Designing an antibody Fv against GroES

The surface this antibody covers on the co-chaperonin GroES combines a loop bearing a tyrosine, a short polar helix with an acidic side chain, and nearby strands.

GroES sequence: MKIRPLHDRVLVKRQEVESKSAGGIVLTGSAAGKSTRGTVTAVGKGRVLDNGDIKPLDVKVGDVVIFNEGYGAKTEKIDNEELLILTESDILAIVE

Starting Fv: VH: QITLKESGPTLVKPTQTLTLTCTVSGFSLTEYIVHWIRQPPGKALEWLGVILQDGKTYYNAAFMSRLTITKDNSKNQVVLTMNNMDPVDTATYYCARDLNGKGYFEYWGQGTLVTVSS VL: DIQMTQSPSSLSASVGDRVTITCKASQDIFKLVAWYQQKPGKAPKLLIYDASILHTGVPDRFSGSGYGTDFTFTISSLQPEDIATYFCQQRFSRPPTFGQGTKLEIK

The two are predicted to dock like this:
């Protein structure tokens, strides 16, 4: 199933985090935290500007991004994958 | 129609525990999250904390030792408990619905003024 | 915590004037800022989020801009019902923090 977000929304698959100390010990709980990196799986057509024009998004499908999800972005489960629904402003950087 | 309403005592003595209830309507606490925010008279708003859909909480570090937020999804209620009240805690207390989990406050209750004095 | 510093602390303007209020963050918050209106004795009302996006039902005379640390809120043509205190809020890091506010009066 393919889903396209509207406007400035972006679907992101969160990158799995394997957190280890310098000695290789796996950290658990709050110390490990969830990854703030993910791969863009879909993008909206762009942000609607005040004059009605559409500004295309700076991110594209396949980009690895650093994001801010606040208190938990909404998620959807698509084909057994959990995807974050973010807006462009939640994307802080593209990893190049 | 989306509404939030704070209720509870308006006068509290120092050292007492404050309990405020936010009753919500027009949305489900299983889908949306609610924050508590206060405004001391003539001062900036201060964020207190939030309870998430799954019941996980985050608190402002300045208050976390004496702050508890709980909810009852079936009663549409979010409850703030704040121990060891002090006159500096005098403020209008608000509950507010988050804008899609972003950390912006799109709908607010009317607020309730809580005065802490002897 | 991130400090949000507003200026001016108060201002008087005439109906029809263009009004500008600024907010400076103590660190880079990208565009993760909102603006609220608070009338006396009332709860805040969200006007603008993510620096420039109008919340549902907000008149288009309100606008915002900025990126990084410096943010601007503008009323293009002041109306009598716009008498209020306006303040910014960042969501970049926990805890979210608010500006002290700008009290706007009609002269």
């Amino acid at each position: 199933m393919k889903i396209r977000p509207l406007h400035d929304r972006v679907l992101v698959k969160r990158q799995e985090v394997e957190s280890k100390s310098a000695g290789g010990i796996v950290l658990t709980g709050s110390a490990a935290g969830k990854s703030t990196r993910g791969t863009v799986t879909a993008v909206g057509k762009g942000r609607v500007l005040d004059n009605g024009d559409i500004k295309p998004l700076d991110v594209k499908v396949g980009d690895v991004v650093i994001f801010n999800e606040g208190y938990g972005a909404k998620t959807e489960k698509i084909d057994n994958e959990e995807l974050l629904i973010l807006t462009e402003s939640d994307i802080l950087a593209i990893v190049e | 129609q989306i509404t939030l309403k704070e209720s509870g005592p308006t006068l509290v003595k120092p050292t007492q525990t404050l309990t405020l209830t936010c009753t919500v309507s027009g949305f489900s606490l299983t889908e949306y999250i609610v924050h508590w925010i206060r405004q001391p008279p003539g001062k900036a708003l201060e964020w207190l904390g939030v309870i998430l859909q799954d019941g996980k909480t985050y608190y402002n570090a300045a208050f976390m030792s004496r702050l508890t937020i709980t909810k009852d999804n079936s009663k549409n209620q979010v409850v703030l408990t704040m121990n060891n009240m002090d006159p500096v805690d005098t403020a209008t207390y608000y509950c507010a619905r988050d804008l899609n989990g972003k950390g912006y406050f799109e709908y607010w209750g009317q607020g309730t003024l809580v005065t802490v004095s002897s | 915590d991130i400090q949000m510093t507003q200026s001016p602390s108060s201002l008087s303007a005439s109906v029809g004037d263009r009004v500008t209020i600024t907010c400076k963050a103590s660190q880079d918050i990208f565009k993760l800022v909102a603006w609220y209106q608070q009338k006396p004795g009332k709860a805040p009302k969200l006007l603008i989020y993510d620096a420039s996006i109008l919340h549902t039902g907000v008149p288009d005379r309100f606008s915002g801009s900025g990126y990084g640390t410096d943010f601007t809120f503008t009323i293009s043509s002041l109306q009598p019902e716009d008498i209020a205190t306006y303040f910014c809020q960042q969501r970049f890091s926990r805890p979210p923090t608010f500006g002290q506010g700008t009290k706007l009066e009609i002269k």

Numbering is sequential along each chain. Antibody residues are marked VH or VL, and all others belong to GroES. At the start, VH Ile33, His35, Trp47, Val50, Leu52 and Tyr58 gather with VL Arg94 around target Tyr71, while VH Lys102 and VL Arg91 pair with target Asp90.

Nothing is measured in a lab: the structures are computed, and each effect is judged by how a prediction model rates the interface. Each step is compared with the parent sequence, the best design so far, and swaps carry forward only where stated.

1. What happens with VH Gly103Tyr in CDR-H3 and VL Arg94Phe in CDR-L3? Result: The pair is predicted to be very harmful. In the parent sequence, VL Arg94 lies against Tyr71 and VH Gly103 grazes it. The variant has no reliable placement. Added rings may crowd the tyrosine, but neither swap is tested alone.

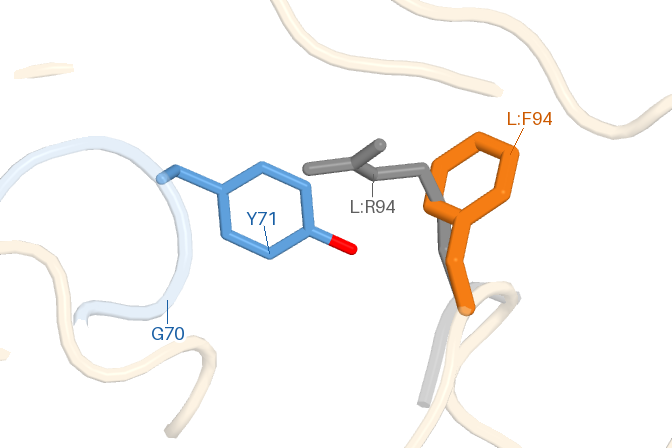
VL Arg94Phe is overlaid on the parent pose near Gly70 and Tyr71, with the old side chain gray, the new one orange and target residues blue. Throughout, dashed lines are the polar contacts of just the one model drawn; the text goes by what most predictions agree on, which may be fewer bonds.

2. How does VL Leu32Tyr in CDR-L1 fare? Result: The calculation disfavors it. The leucine rests on Asn68, and with tyrosine the docking becomes uncertain, perhaps because the larger ring lacks room.

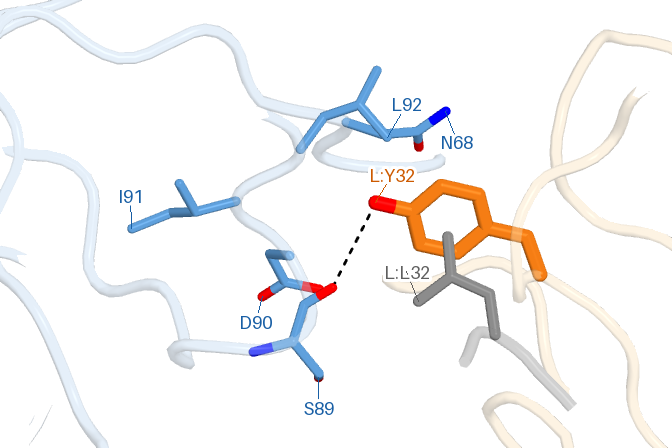
VL Leu32Tyr is shown with target Asn68, Ser89, Asp90 and Leu92.

3. What do VH Asn100Ile and VH Lys102Leu do in CDR-H3? Result: Together they are predicted to be harmful. VH Asn100 only brushes Gly72 and Lys74, whereas VH Lys102 hydrogen-bonds to Thr87 and forms a salt bridge with Asp90. No dependable pose emerges. Leucine can make neither polar bond, which is the likelier cause.

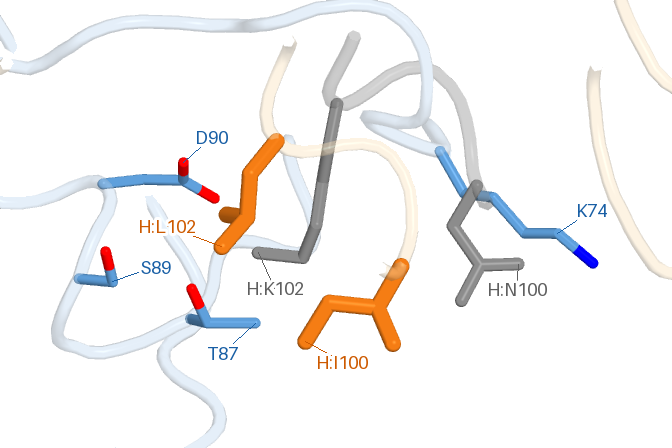
VH Lys102Leu and VH Asn100Ile appear with target Lys74, Thr87 and Asp90.

4. What follows from VL Phe30Met in CDR-L1? Result: It is disfavored by the calculation. Methionine still meets Leu92, as phenylalanine does, but VL Leu32 loses its packing on Asn68 and VL Asp50 its packing on Ser89. The rigid ring may seat these neighbors better than a flexible chain.

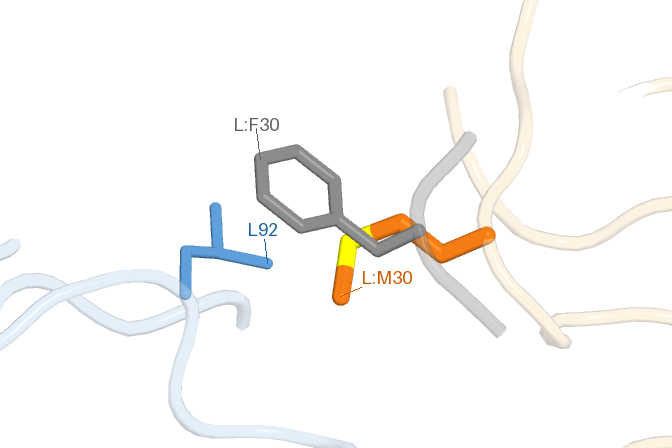
VL Phe30Met is shown beside target Leu92.

5. How about VL Phe30Trp with VL Asp50Asn in CDR-L2? Result: This is predicted to be harmful. The original phenylalanine covers Leu92, and the aspartate touches and hydrogen-bonds to Ser89. The variant cannot be placed with confidence, so extra bulk and lost charge both remain possible causes.

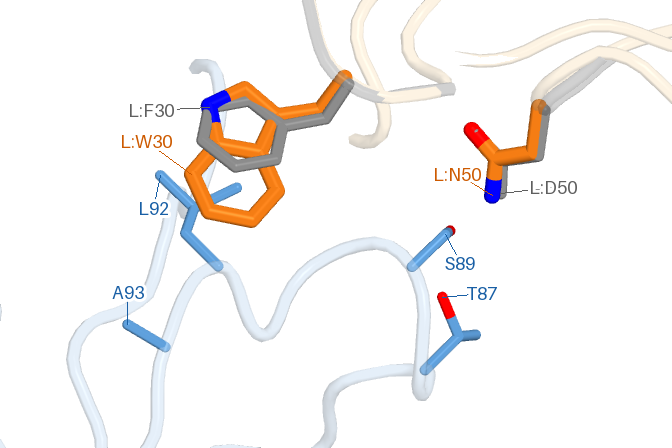
VL Phe30Trp and VL Asp50Asn are overlaid on the parent pose near target Ser89 and Leu92.

6. What comes of VH Ile33Asp in CDR-H1 with VL Arg91Ser in CDR-L3? Result: The calculation strongly disfavors them. VH Ile33 flanks Tyr71, while VL Arg91 hydrogen-bonds to Asn68 and pairs with Asp90. The new pose is unreliable. Both a carboxylate beside the aromatic ring and the removal of a salt bridge could be costly.

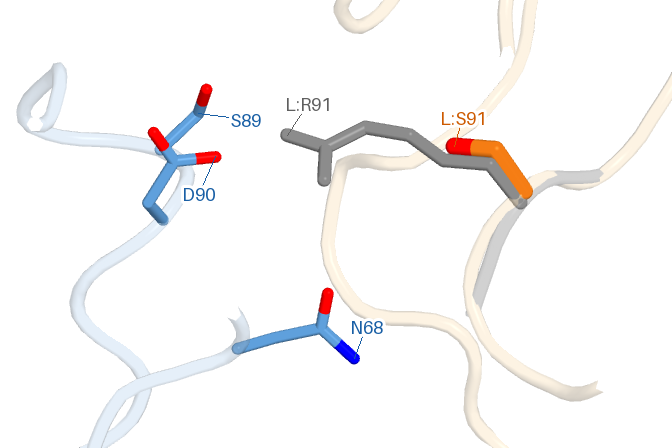
VL Arg91Ser is overlaid on the parent pose near target Asn68 and Asp90.

7. What is the effect of VH Asn100Tyr alone? Result: It is predicted to be harmless, leaving things about level, and is not kept. Asparagine skims Gly72 and Lys74, and tyrosine skims only Gly72. Such marginal contact probably explains the tolerance, and it points suspicion in step 3 toward the lysine swap.

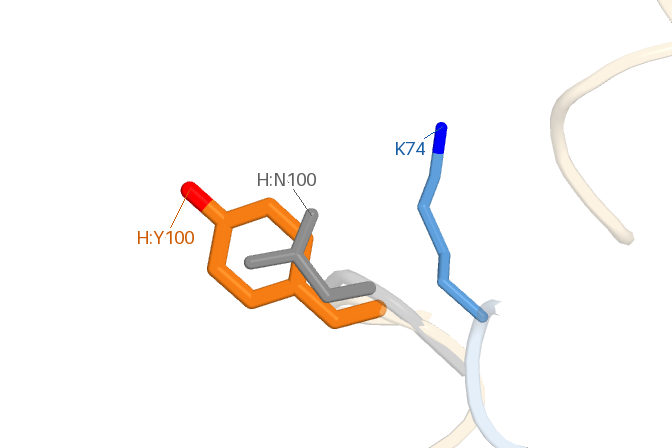
VH Asn100Tyr is shown near target Lys74.

8. How do VH Asp98Trp in CDR-H3 and VL Arg91His fare? Result: They are predicted to do great harm. The aspartate hardly reaches Tyr71, while the arginine engages Asn68 and Asp90. No clear docking remains. Histidine, shorter and mostly neutral, is probably a poor partner for Asp90, though the bulky tryptophan may also contribute.

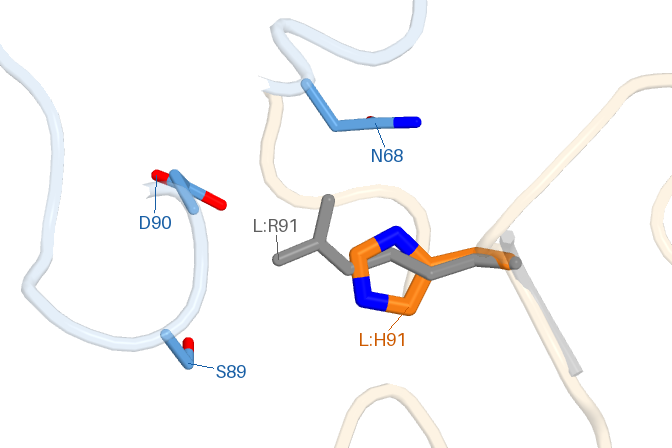
VL Arg91His is overlaid on the parent pose near target Asn68 and Asp90.

9. What about VH Asp98Glu with VH Lys102Asn? Result: The combination is strongly disfavored. Glutamate retains the charge at the edge of Tyr71 but is longer, and asparagine lacks the reach and charge that lysine offers Thr87 and Asp90. With the pose uncertain, the blame cannot be divided.

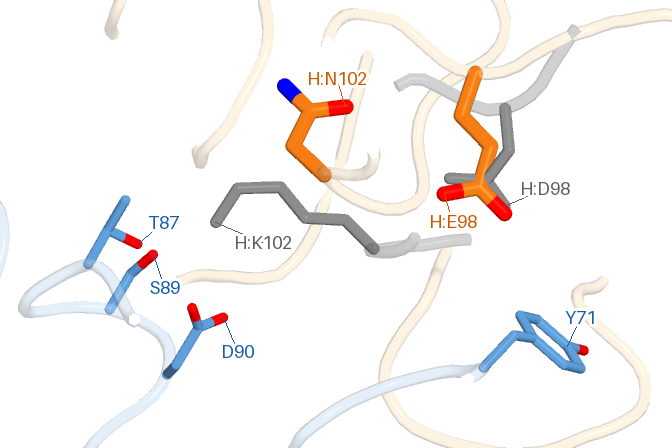
VH Lys102Asn and VH Asp98Glu are overlaid on the parent pose near target Tyr71, Thr87 and Asp90.

10. What does VH Asp98Ser do on its own? Result: It is predicted to be harmful, and the docking becomes doubtful. The aspartate's faint contact with Tyr71 does not explain this. It may instead help shape CDR-H3.

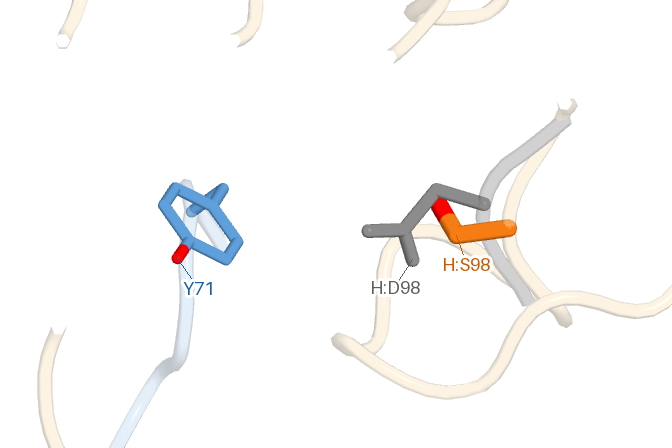
VH Asp98Ser is overlaid on the parent pose near target Tyr71.

11. How does VH Gly101Asn in CDR-H3 fare? Result: It is predicted to be helpful and enters the parent sequence. Glycine offers a main-chain hydrogen bond to the Tyr71 backbone. Asparagine keeps this, adds hydrogen bonds to the backbone of Tyr71 and Gly72, and lies against the tyrosine. Satisfying the loop's polar backbone apparently outweighs the loss of framework VH Trp47's contact with Tyr71.

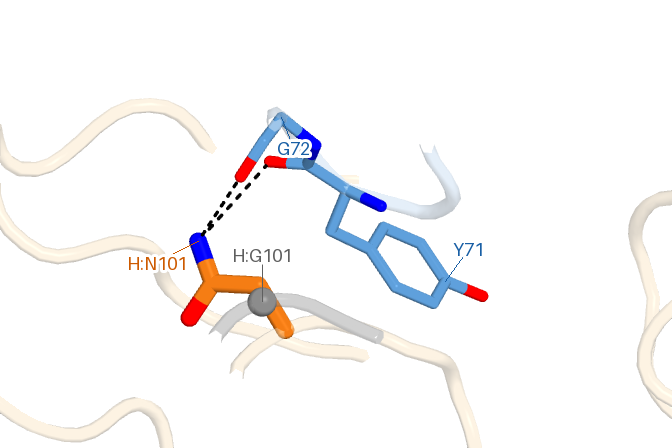
VH Gly101Asn is shown with target Tyr71 and Gly72.

12. What happens with VH Ile33Leu and VH Lys102Gln? Result: The calculation heavily disfavors the pair. Leucine maintains the packing on Tyr71, but neutral glutamine gives up the Thr87 hydrogen bond and Asp90 salt bridge, merely brushing that area. VH Asn101 also loses part of its hold on Tyr71. The missing charge is the likelier culprit.

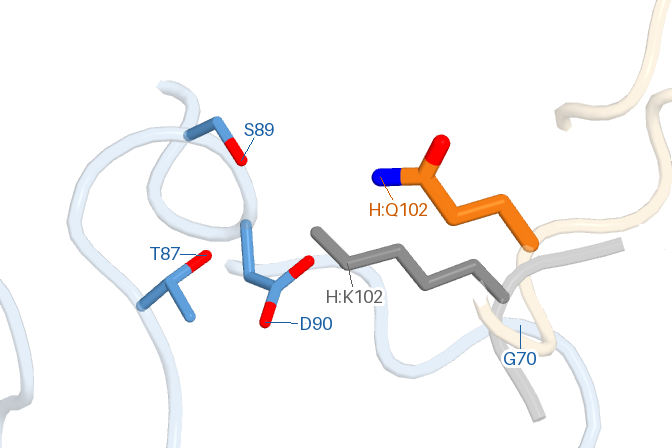
VH Lys102Gln appears with target Gly70, Thr87, Ser89 and Asp90.

13. What comes of VL Ile53Arg in CDR-L2 with VL Pro96Leu in CDR-L3? Result: The calculation favors them, and both are kept. The isoleucine has no lasting contact, whereas arginine forms a salt bridge with Asp8 and lies along Arg47 despite their like charges. Leucine presses on Tyr71, which proline scarcely reaches. VH Tyr58 also gains contact with Gly29, and VL Arg91 a backbone hydrogen bond to Thr28. Either swap, or both, could supply the benefit.

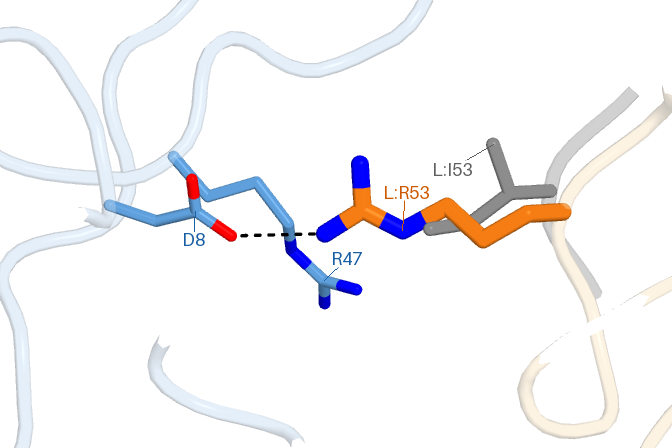
VL Ile53Arg is shown with target Asp8 and Arg47.

14. How about VL Phe30Gln with VL Arg91Ile? Result: They are predicted to be very harmful. In the parent sequence, the phenylalanine covers Leu92 and the arginine bonds to Thr28 and Asp90. The variant finds no trustworthy pose, plausibly because a polar group now faces a hydrophobic spot and a hydrophobic group faces a charge.

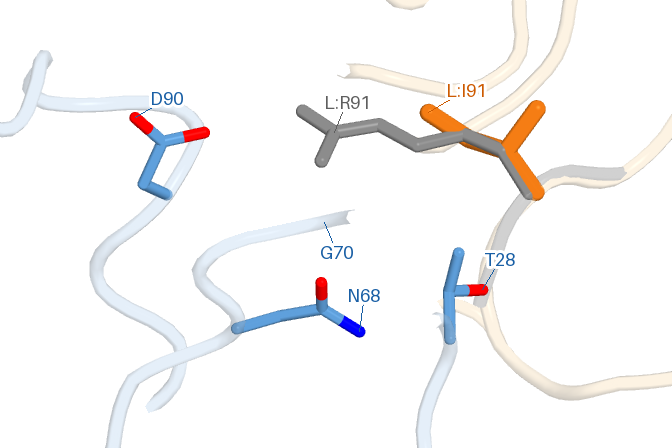
VL Arg91Ile is overlaid on the parent pose near target Thr28, Asn68 and Asp90.

15. What do VL Phe30Val and VL Arg53Lys do? Result: They are strongly disfavored by the calculation. Valine still touches Leu92, and lysine keeps the Asp8 salt bridge while trading packing on Arg47 for a hydrogen bond to Ser89. VL Arg94 gains packing on Tyr71, but the links to Gly29 and Thr28 from step 13 disappear. These modest changes do not readily explain so large a drop.

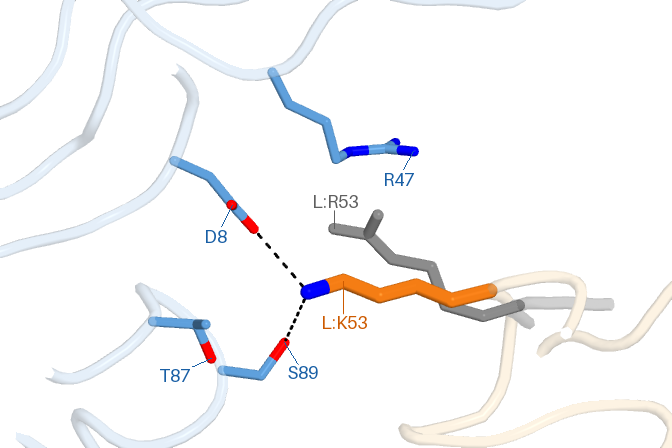
VL Arg53Lys appears with target Asp8, Arg47 and Ser89.

16. What follows from VL Ser52Asp and VL Leu54Arg in CDR-L2? Result: The pair is predicted to be helpful and carries forward. Neither old residue contacts GroES consistently. Now VL Asp52 makes a salt bridge and a backbone hydrogen bond with Arg47, and VL Arg54 pairs with target Asp50. This charge matching seems to outweigh the costs: VL Asp50 sits near the like-charged Asp90, VH Tyr58 leaves Gly29, and VL Arg94 loses a backbone bond with Val26.

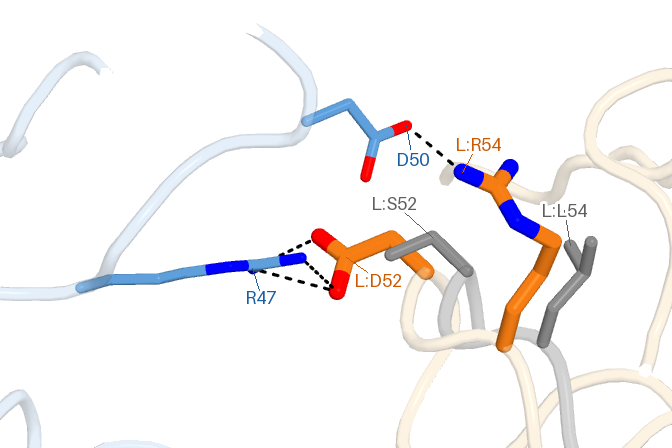
VL Ser52Asp and VL Leu54Arg are shown with target Arg47 and Asp50.

17. How do VL Arg53Tyr and VL Arg91Tyr fare? Result: The calculation sharply disfavors them. The salt bridges to Asp8 and Asp90 vanish, VL Tyr53 only grazes Arg47, and VL Tyr91 finds no stable partner. The antibody shifts, with VL Tyr67 bonding to the Leu92 backbone while VH Asn101 loses contacts with Tyr71 and Gly72. The arginines may together hold the orientation.

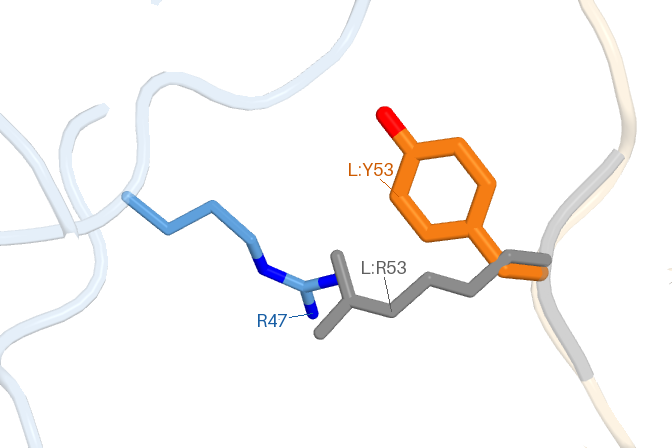
VL Arg53Tyr is shown near target Arg47, with the parent antibody overlaid on the new pose.

18. What is the effect of VL Arg91Asn with VL Arg94Asn? Result: It is predicted to be very harmful. VL Asn94 packs and hydrogen-bonds with Tyr71, which the arginine there only skims, but VL Asn91 loses both Asn68 and Asp90. Nearby contacts rearrange, including a new bond from VH Lys102 to the Asn68 backbone and a lost one from VH Asn101 to Tyr71. The gains apparently cannot replace VL Arg91.

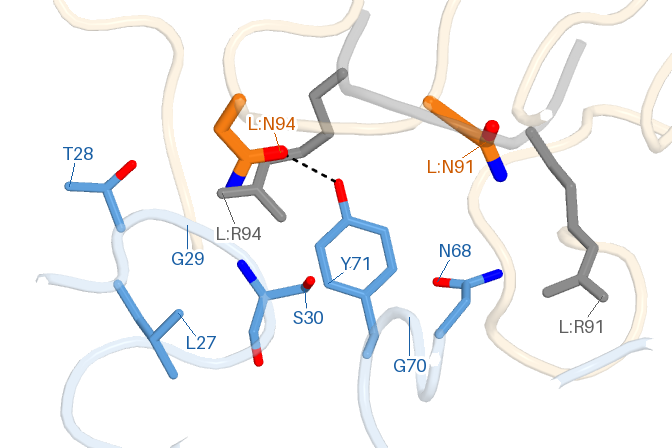
VL Arg94Asn and VL Arg91Asn appear with target Gly29, Ser30, Asn68 and Tyr71.

The best design is that of step 16, which the calculation strongly favors over the start and models with a confident interface. It carries VH Gly101Asn and the VL swaps Ser52Asp, Ile53Arg, Leu54Arg and Pro96Leu.

Final Fv: VH: QITLKESGPTLVKPTQTLTLTCTVSGFSLTEYIVHWIRQPPGKALEWLGVILQDGKTYYNAAFMSRLTITKDNSKNQVVLTMNNMDPVDTATYYCARDLNNKGYFEYWGQGTLVTVSS VL: DIQMTQSPSSLSASVGDRVTITCKASQDIFKLVAWYQQKPGKAPKLLIYDADRRHTGVPDRFSGSGYGTDFTFTISSLQPEDIATYFCQQRFSRPLTFGQGTKLEIK

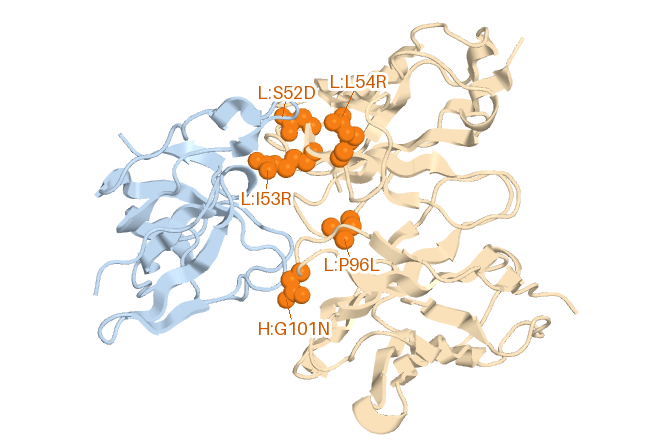
The whole final complex shows GroES in pale blue and the antibody in pale orange, with side chains that differ from the start as orange spheres.

The predictions favor a binder that encloses Tyr71 and meets Asp90 with long, positive side chains. Around the tyrosine, that means mostly hydrophobic packing from VH Ile33, His35, Val50 and Leu52, with an amide at VH 101 to bond to the loop backbone. At Asp90 it means VH Lys102 and VL Arg91: every variant replacing either is disfavored, although each also carries another swap. Alongside, VL Phe30 suits Leu92 and VL Leu32 suits Asn68.

The predictions also favor complementary charges in CDR-L2, with VL Asp52 facing target Arg47, VL Arg53 facing target Asp8 and VL Arg54 facing target Asp50, though none is tested singly. They argue against neutral residues opposite Asp90, tyrosine at VL 32, and replacing VL Phe30 or VH Asp98, even though that aspartate makes little contact with the target.